# Designing a minibinder for a phosphopantetheine attachment site

The target is a phosphopantetheine attachment site from Kibdelosporangium aridum, a small domain of the kind that carries a phosphopantetheine arm on a conserved serine. The binder is a 93-residue minibinder. No binding was measured for any design here: the structures and the outcomes alike are computed.

Target sequence: MDSIEDAVVRIVTKEAQEYTGGPVTMDTELGSGGLGLSSLGLIRVLVCIEDELDADFDDEQVMSANIRTVRDIVSIARDCAGSLS

Starting design: SPNIRRFIVFVKLVKNDPSIEGLEKLISILDSLLKLKEKEGKDVEIIVKIEDEEGEVYPFKITRFSAKLVLSHLRSLYEKEGIGVRVRVEEVN

Predicted structure:
């Protein structure tokens, strides 16, 4: 698991503190039926990732993405993490 | 720290509020605070605290990106569920 994947999994796991369904993988769903994150919880995850990775997130890209799984978050984070310092 | 200005924007979700005035006020407040942050850089910190209808508080560190995400979500709650907001801002030193 690369460093971006590891950061996303850690942040998502922290926000989904009540989740006990086993290992979080790239295919784990974020909402009901998966981690159970609320809409506000998902927004907190994105904000935490932006802060930790010093990512240059684009609101139009994020809002147009159909974010359903951990993989979807990782994909956005990879596209935007090029401004690390 | 006397070198950091911190603003906390308190947002409370209000069920069955037909008025968009709270959301419009929030937009104006965040735009003003973000402009201030852009002028002063690292010396300004903006946090939005959203209290949902059950009393749970969600804090958000605010940038241009996260403000747009939060506002998009709140507009959706207003439009789809009739949930309004009440807003106040406090500078904390």
């Amino acid at each position: 698991m690369d460093s971006i994947e590891d950061a996303v999994v850690r942040i998502v796991t922290k926000e989904a503190q009540e989740y006990t369904g086993g290992p979080v993988t790239m295919d784990t769903e974020l909402g009901s039926g998966g981690l159970g994150l609320s809409s506000l919880g998902l927004i907190r995850v994105l904000v935490c990732i932006e802060d930790e990775l010093d990512a240059d997130f684009d609101d139009e890209q994020v809002m147009s993405a159909n974010i359903r799984t951990v993989r979807d978050i990782v994909s956005i984070a990879r596209d935007c993490a090029g401004s690390l310092s | 720290s006397p070198n950091i200005r911190r603003f906390i924007v308190f947002v409370k979700l209000v069920k069955n509020d037909p008025s968009i005035e709270g959301l419009e006020k929030l937009i104006s407040i965040l735009d003003s605070l973000l402009k201030l942050k852009e002028k002063e850089g690292k010396d300004v910190e903006i946090i939005v605290k959203i209290e949902d209808e059950e009393g749970e508080v969600y804090p958000f560190k605010i940038t241009r990106f996260s403000a747009k995400l939060v506002l998009s979500h709140l507009r959706s709650l207003y439009e789809k569920e009739g949930i309004g907001v009440r807003v106040r801002v406090e500078e904390v030193n």

The target site combines two kinds of surface. One is greasy, built from target residues L40, I43, L46, V47, V62 and M63, with R44 beside it. The other is acidic, with E50, D51, D58 and D59. In the starting model, the binder's strand 3 (Y58, P59, F60) lay over L40, I43 and R44, while its helix 2 (F65, S66, K68, L69, H73) ran across both surfaces. Each mutant below was compared with the baseline, meaning the best design so far.

## F65->W and L69->F

Both changes were on helix 2 of the binder. F65 packed against target residues L46, E50, F57, D58, D59 and V62, and L69 filled a greasy pocket formed by I43, L46, V62 and M63. The double mutant underperformed the baseline in silico, so neither change was kept. Neither new side chain settled into a reliable modelled position. Both are bulkier than what they replaced, and may have been hard to fit together.

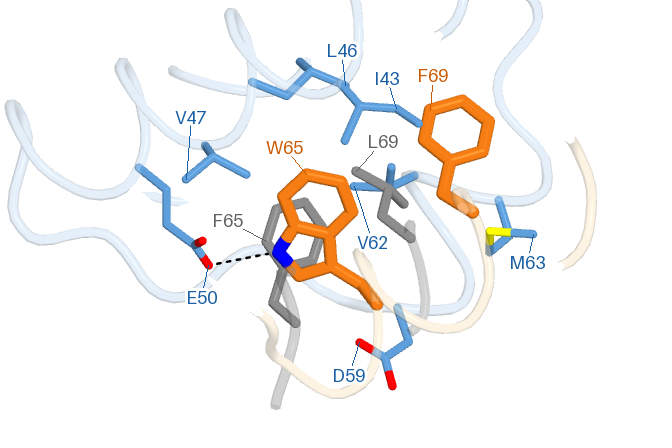
F65->W and L69->F on the binder, near target residues L46, E50, D59, V62 and M63, with the old side chains gray, the new ones orange and the target blue. Here and below, any dashes link polar atoms that lie close in one sampled model; the discussion ignores those that don't recur across predictions.

## V70->I

V70, also on helix 2, only grazed target residue I43. The mutant was superior to the baseline by the score, and I70 was carried forward. The modelled contact hardly changed, so it does not explain the gain. A slightly larger greasy side chain is at least compatible with this greasy neighborhood.

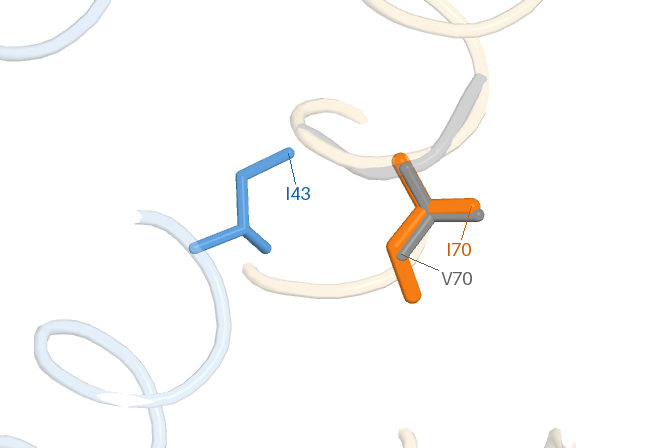
V70->I on the binder, beside target residue I43.

## Y58->D and P59->E

These neighbors sat on strand 3. Y58 hydrogen-bonded to target residue S38 and packed on L40, G41 and R44. P59 packed on R44, and its backbone hydrogen-bonded to the same residue. The mutant was predicted to bind more weakly, and the baseline stood. D58 gained a salt bridge with R44 but kept only L40 as a packing partner, while E59 made little contact with R44. The new charge pairing probably did not repay the lost packing, though the two changes cannot be separated.

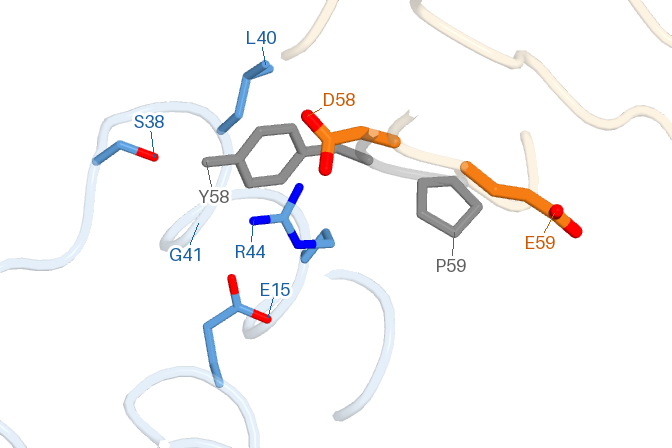
Y58->D and P59->E on the binder, near target residues S38, L40, G41 and R44.

## Y58->F and F65->R

The first change removed the hydroxyl with which Y58 reached S38. The second replaced F65, which packed on E50, F57, D58, D59 and V62, with a positive charge. The mutant outperformed the baseline in silico, and both changes were carried forward. F58 kept its packing on L40, G41 and R44. R65 formed a salt bridge with D54 and side-chain hydrogen bonds to the backbone of E50 and A55. A positive charge suits this acidic part of the target, which may account for the gain, but the pair was never split.

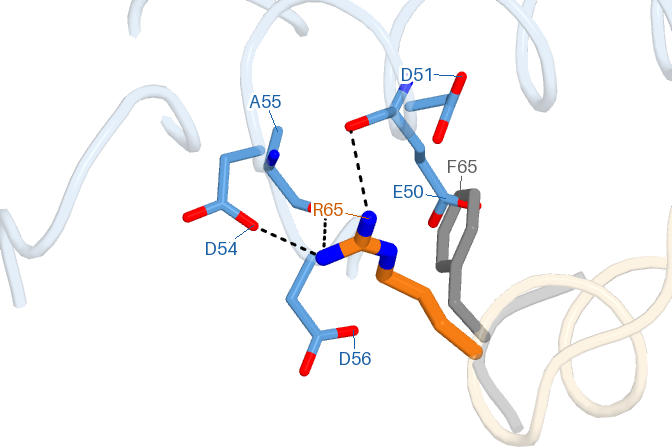
F65->R on the binder, with the old binder laid onto the new pose, near target residues E50, D54, A55 and D56.

## I50->L and K68->M

I50, on strand 2, packed on target residue L40. K68, on helix 2, held a salt bridge with D56 and packed on D59. The mutant was predicted to bind much more weakly, and both changes were dropped. The model placed neither new side chain with confidence. Methionine cannot replace lysine's charge beside D56 and D59, a plausible part of the loss; what I50->L contributed is unknown.

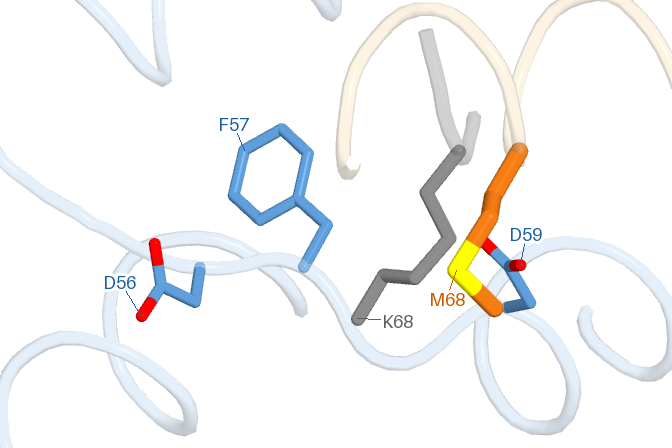
K68->M on the binder, near target residues D56, F57 and D59.

## D52->M and R65->H

D52, on strand 2, made only slight contact with L40. R65 held its salt bridge with D54 and its hydrogen bonds to the backbone of E50 and A55. By the score, this mutant was far inferior to the baseline, which stayed in place. Neither replacement had a dependable modelled position. Histidine is shorter than arginine and less reliably charged, so it may have served the acidic loop poorly, but D52->M could also have done harm.

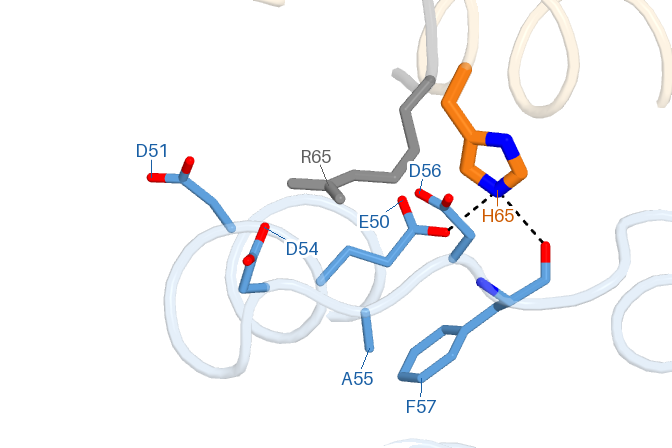
R65->H on the binder, near target residues E50, D54, A55 and D56.

## F60->Y

F60, on strand 3, packed on target residues I43 and R44. Adding a hydroxyl made no real difference: the mutant scored about level with the baseline, and F60 was retained. Y60 kept both packing contacts, and its side chain gained a hydrogen bond to the backbone of L40. That extra bond was perhaps offset by the cost of burying a polar group.

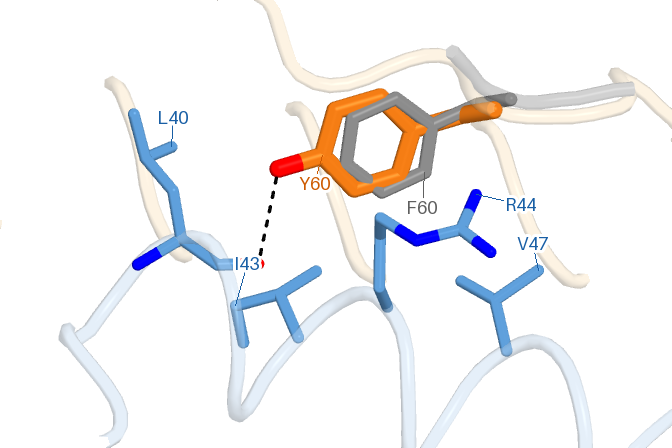
F60->Y on the binder, near target residues L40, I43, R44 and V47.

## L36->K and H73->F

L36, on helix 1, had no steady contact with the target. H73, on helix 2, hydrogen-bonded to S39 and packed on S39, I43 and M63. The mutant was predicted to bind more tightly than the baseline, and both changes were carried forward. F73 gave up the hydrogen bond but kept the packing and added L40. A greasy ring suits these greasy neighbors, a likely reason for the gain, although any effect of K36 away from the interface remains mixed in.

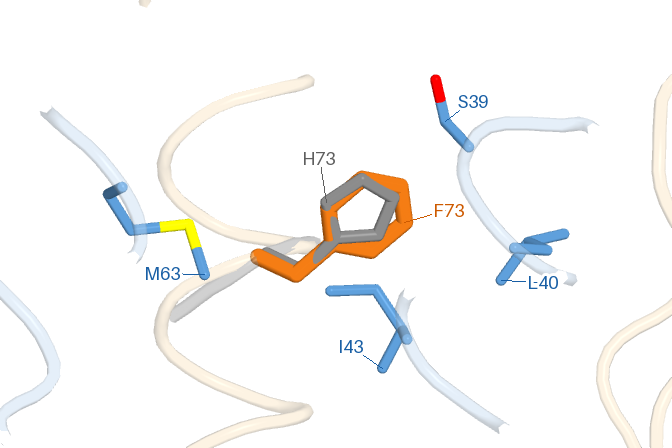
H73->F on the binder, near target residues S39, L40, I43 and M63.

## F58->L and K68->E

F58 packed on L40, G41 and R44. K68 by now bridged both D56 and D59, and its side chain hydrogen-bonded to the backbone of F57. The mutant fell far short of the baseline in silico and was rejected. L58 touched only L40, and E68 sat close to D59. Placing negative beside negative is a likely cause of trouble, compounded by the lost packing at 58.

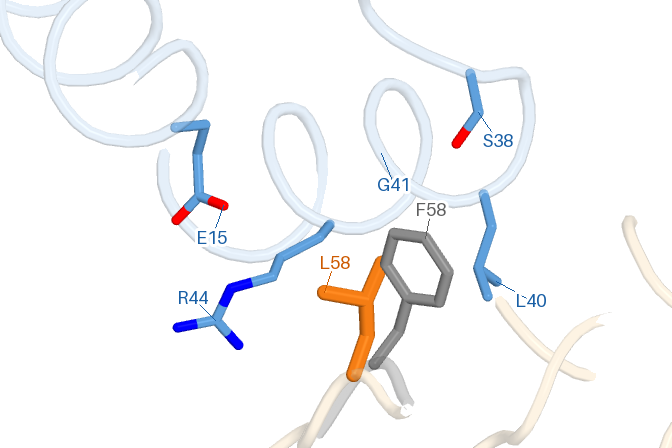
F58->L on the binder, near target residues L40, G41 and R44.

## F60->E

This change stood alone, so its effect is easier to read. F60 packed on L40, I43, R44 and V47. The mutant was predicted to bind far more weakly, and F60 stayed. E60 made only slight contact with R44, and F58 lost its packing on L40 and G41. A charged side chain is a poor match for so greasy a patch, even with an arginine at its edge.

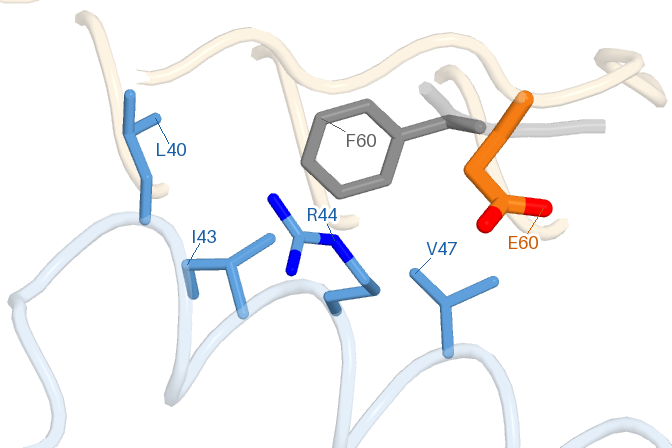
F60->E on the binder, near target residues L40, I43, R44 and V47.

## D52->F

D52 still did little more than graze L40. Swapping it for phenylalanine gave a mutant far inferior by the score, and D52 was kept. F52 also made only slight contact with L40, and one hydrogen bond from R65 moved from the backbone of E50 to that of D54. These small shifts do not explain so large a drop.

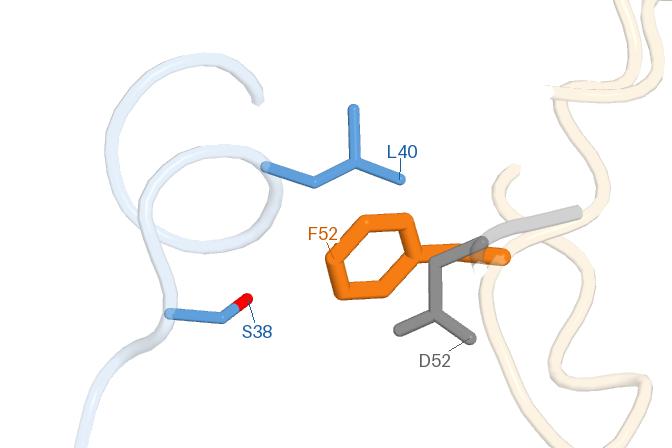
D52->F on the binder, near target residues S38 and L40.

## L69->A

L69 now packed on L46 and V62. Cutting it back to alanine left the mutant greatly underperforming the baseline in silico, and L69 was restored. A69 had only faint contacts with V47, E50 and D59, and K68 lost its salt bridge with D56. The small side chain probably left the greasy pocket underfilled.

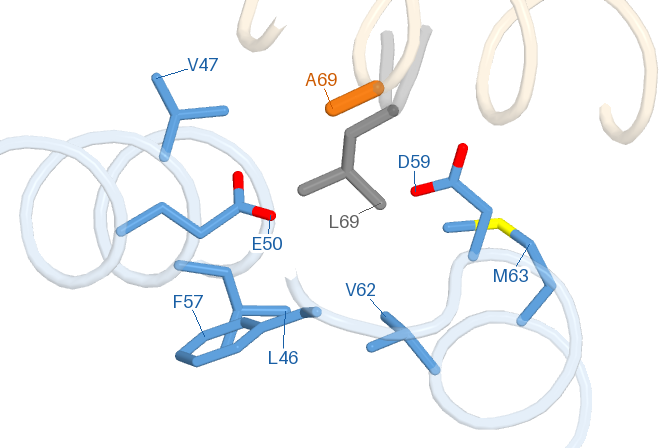
L69->A on the binder, near target residues L46, V47, D59 and V62.

## F58->M and K68->T

F58 packed on L40, G41 and R44, while K68 held its salt bridges with D56 and D59. The mutant was inferior to the baseline by the score, and neither change was kept. M58 preserved all three packing contacts, but T68 made little contact with D59. R65 picked up a salt bridge with D56, yet the loss of lysine's charge probably still told.

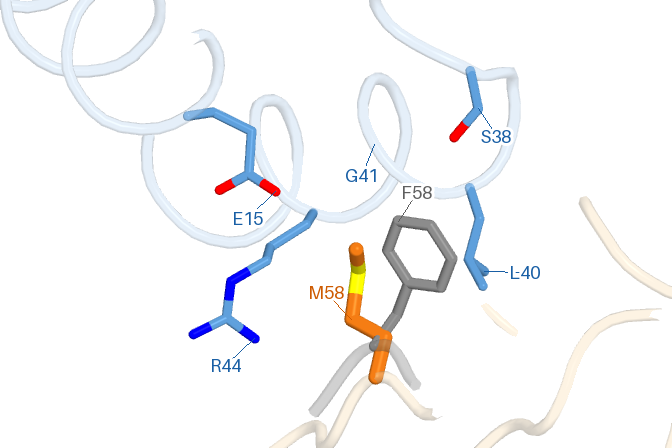
F58->M on the binder, near target residues L40, G41 and R44.

## F58->W and L69->I

Here a larger aromatic replaced F58, and L69, packed on L46 and V62, became its branched isomer. The mutant was predicted to bind more weakly, and the baseline stood. W58 lost its packing on R44, while I69 shifted to I43 and F57. Leucine's shape may suit the pocket better than isoleucine's, but the two changes came together.

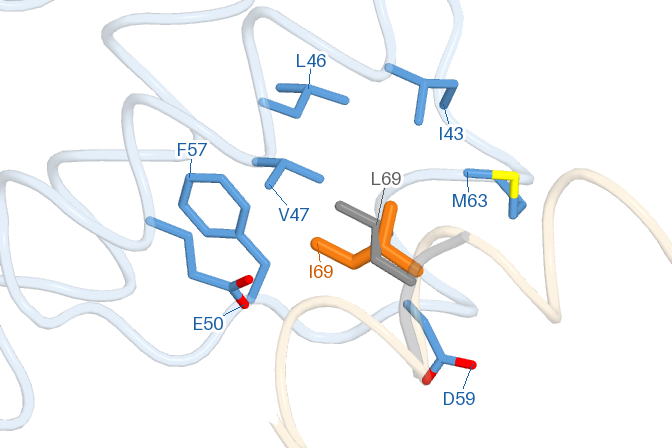
L69->I on the binder, near target residues I43, L46, V47 and F57.

## R65->N and K68->Y

Both residues faced the acidic loop: R65 bridged D54, and K68 bridged D56 and D59. The mutant was far inferior by the score, and both were retained. N65 packed only on D56, and Y68 made faint contact with D59. Two positive charges had gone from an acidic surface, a likely cause of the loss, even though K61 regained a salt bridge with D51.

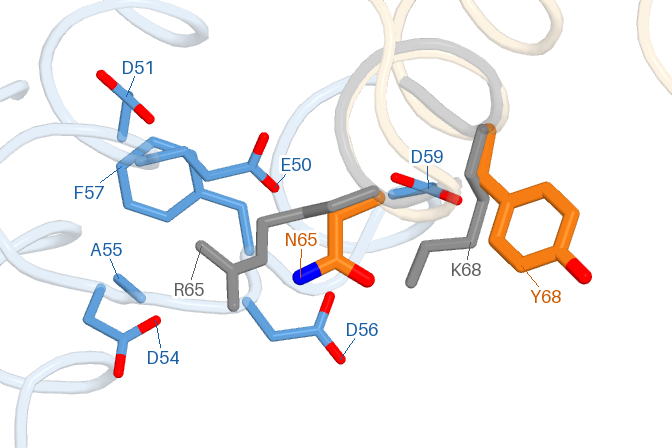
R65->N and K68->Y on the binder, near target residues E50, D54, D56 and D59.

## F60->T and S72->P

F60 packed on L40, I43, R44 and V47; S72, on helix 2, hydrogen-bonded to D59. The mutant was predicted to bind much more weakly and was set aside. Neither new residue could be placed reliably. Threonine is smaller and more polar than phenylalanine, and proline tends to disrupt helices, so either change could be to blame.

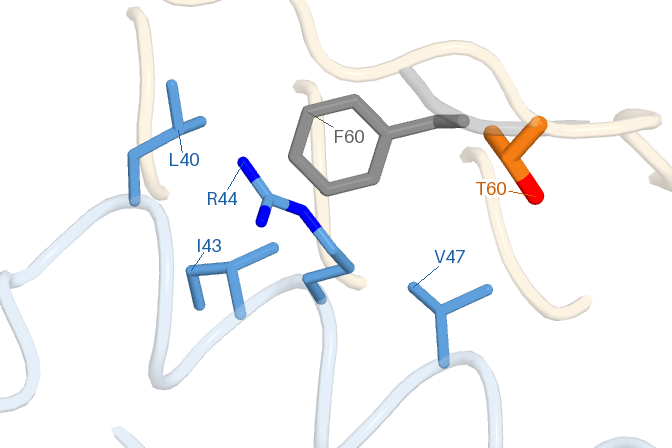
F60->T on the binder, near target residues L40, I43, R44 and V47.

## L69->V

This single change shortened L69, which packed on L46 and V62. The mutant underperformed the baseline by a wide margin in silico, and L69 stayed. V69 packed on V47 instead, and I70 lost its own contact there. Valine was probably too short to hold the original partners.

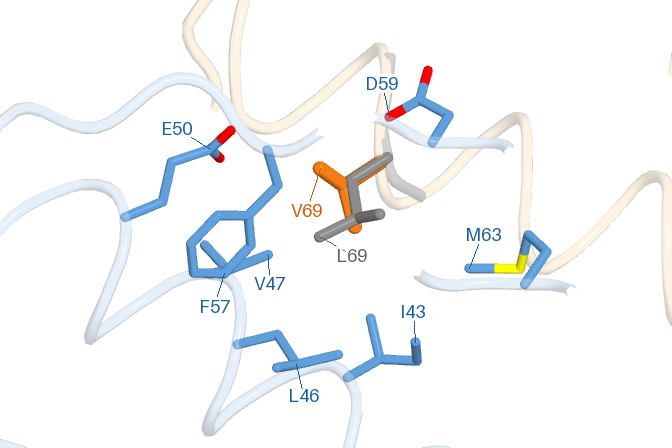
L69->V on the binder, near target residues L46, V47 and M63.

## The final design

The best design was the one carrying V70->I, Y58->F, F65->R, L36->K and H73->F. It was predicted to bind far more tightly than the starting design.

Final design: SPNIRRFIVFVKLVKNDPSIEGLEKLISILDSLLKKKEKEGKDVEIIVKIEDEEGEVFPFKITRRSAKLILSFLRSLYEKEGIGVRVRVEEVN

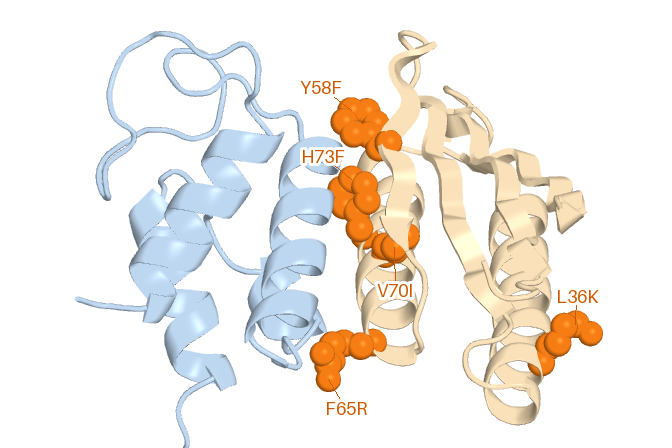
The whole final complex, with the target pale blue, the binder pale orange and the side chains that differ from the start as orange spheres.

## What this target wants from a binder

The predictions favor greasy side chains over L40, I43 and V47. At binder position 60, phenylalanine and tyrosine scored alike, while glutamate alone was far worse. Phenylalanine is the best-supported choice at 58, and it also appeared in a winning pair at 73. Position 69 wants leucine: alanine and valine each failed badly alone, and no replacement tried there kept the packing on L46 and V62. Isoleucine at 70 helped, for reasons the contacts leave unclear.

Around E50, D54, D56 and D59, the predictions favor positive charge: arginine at 65 and lysine at 68. Every replacement of either did worse, though always alongside another change. Avoid an acid at 68, a charge at 60, and phenylalanine at 52, where the original aspartate is safer even though its role is unexplained.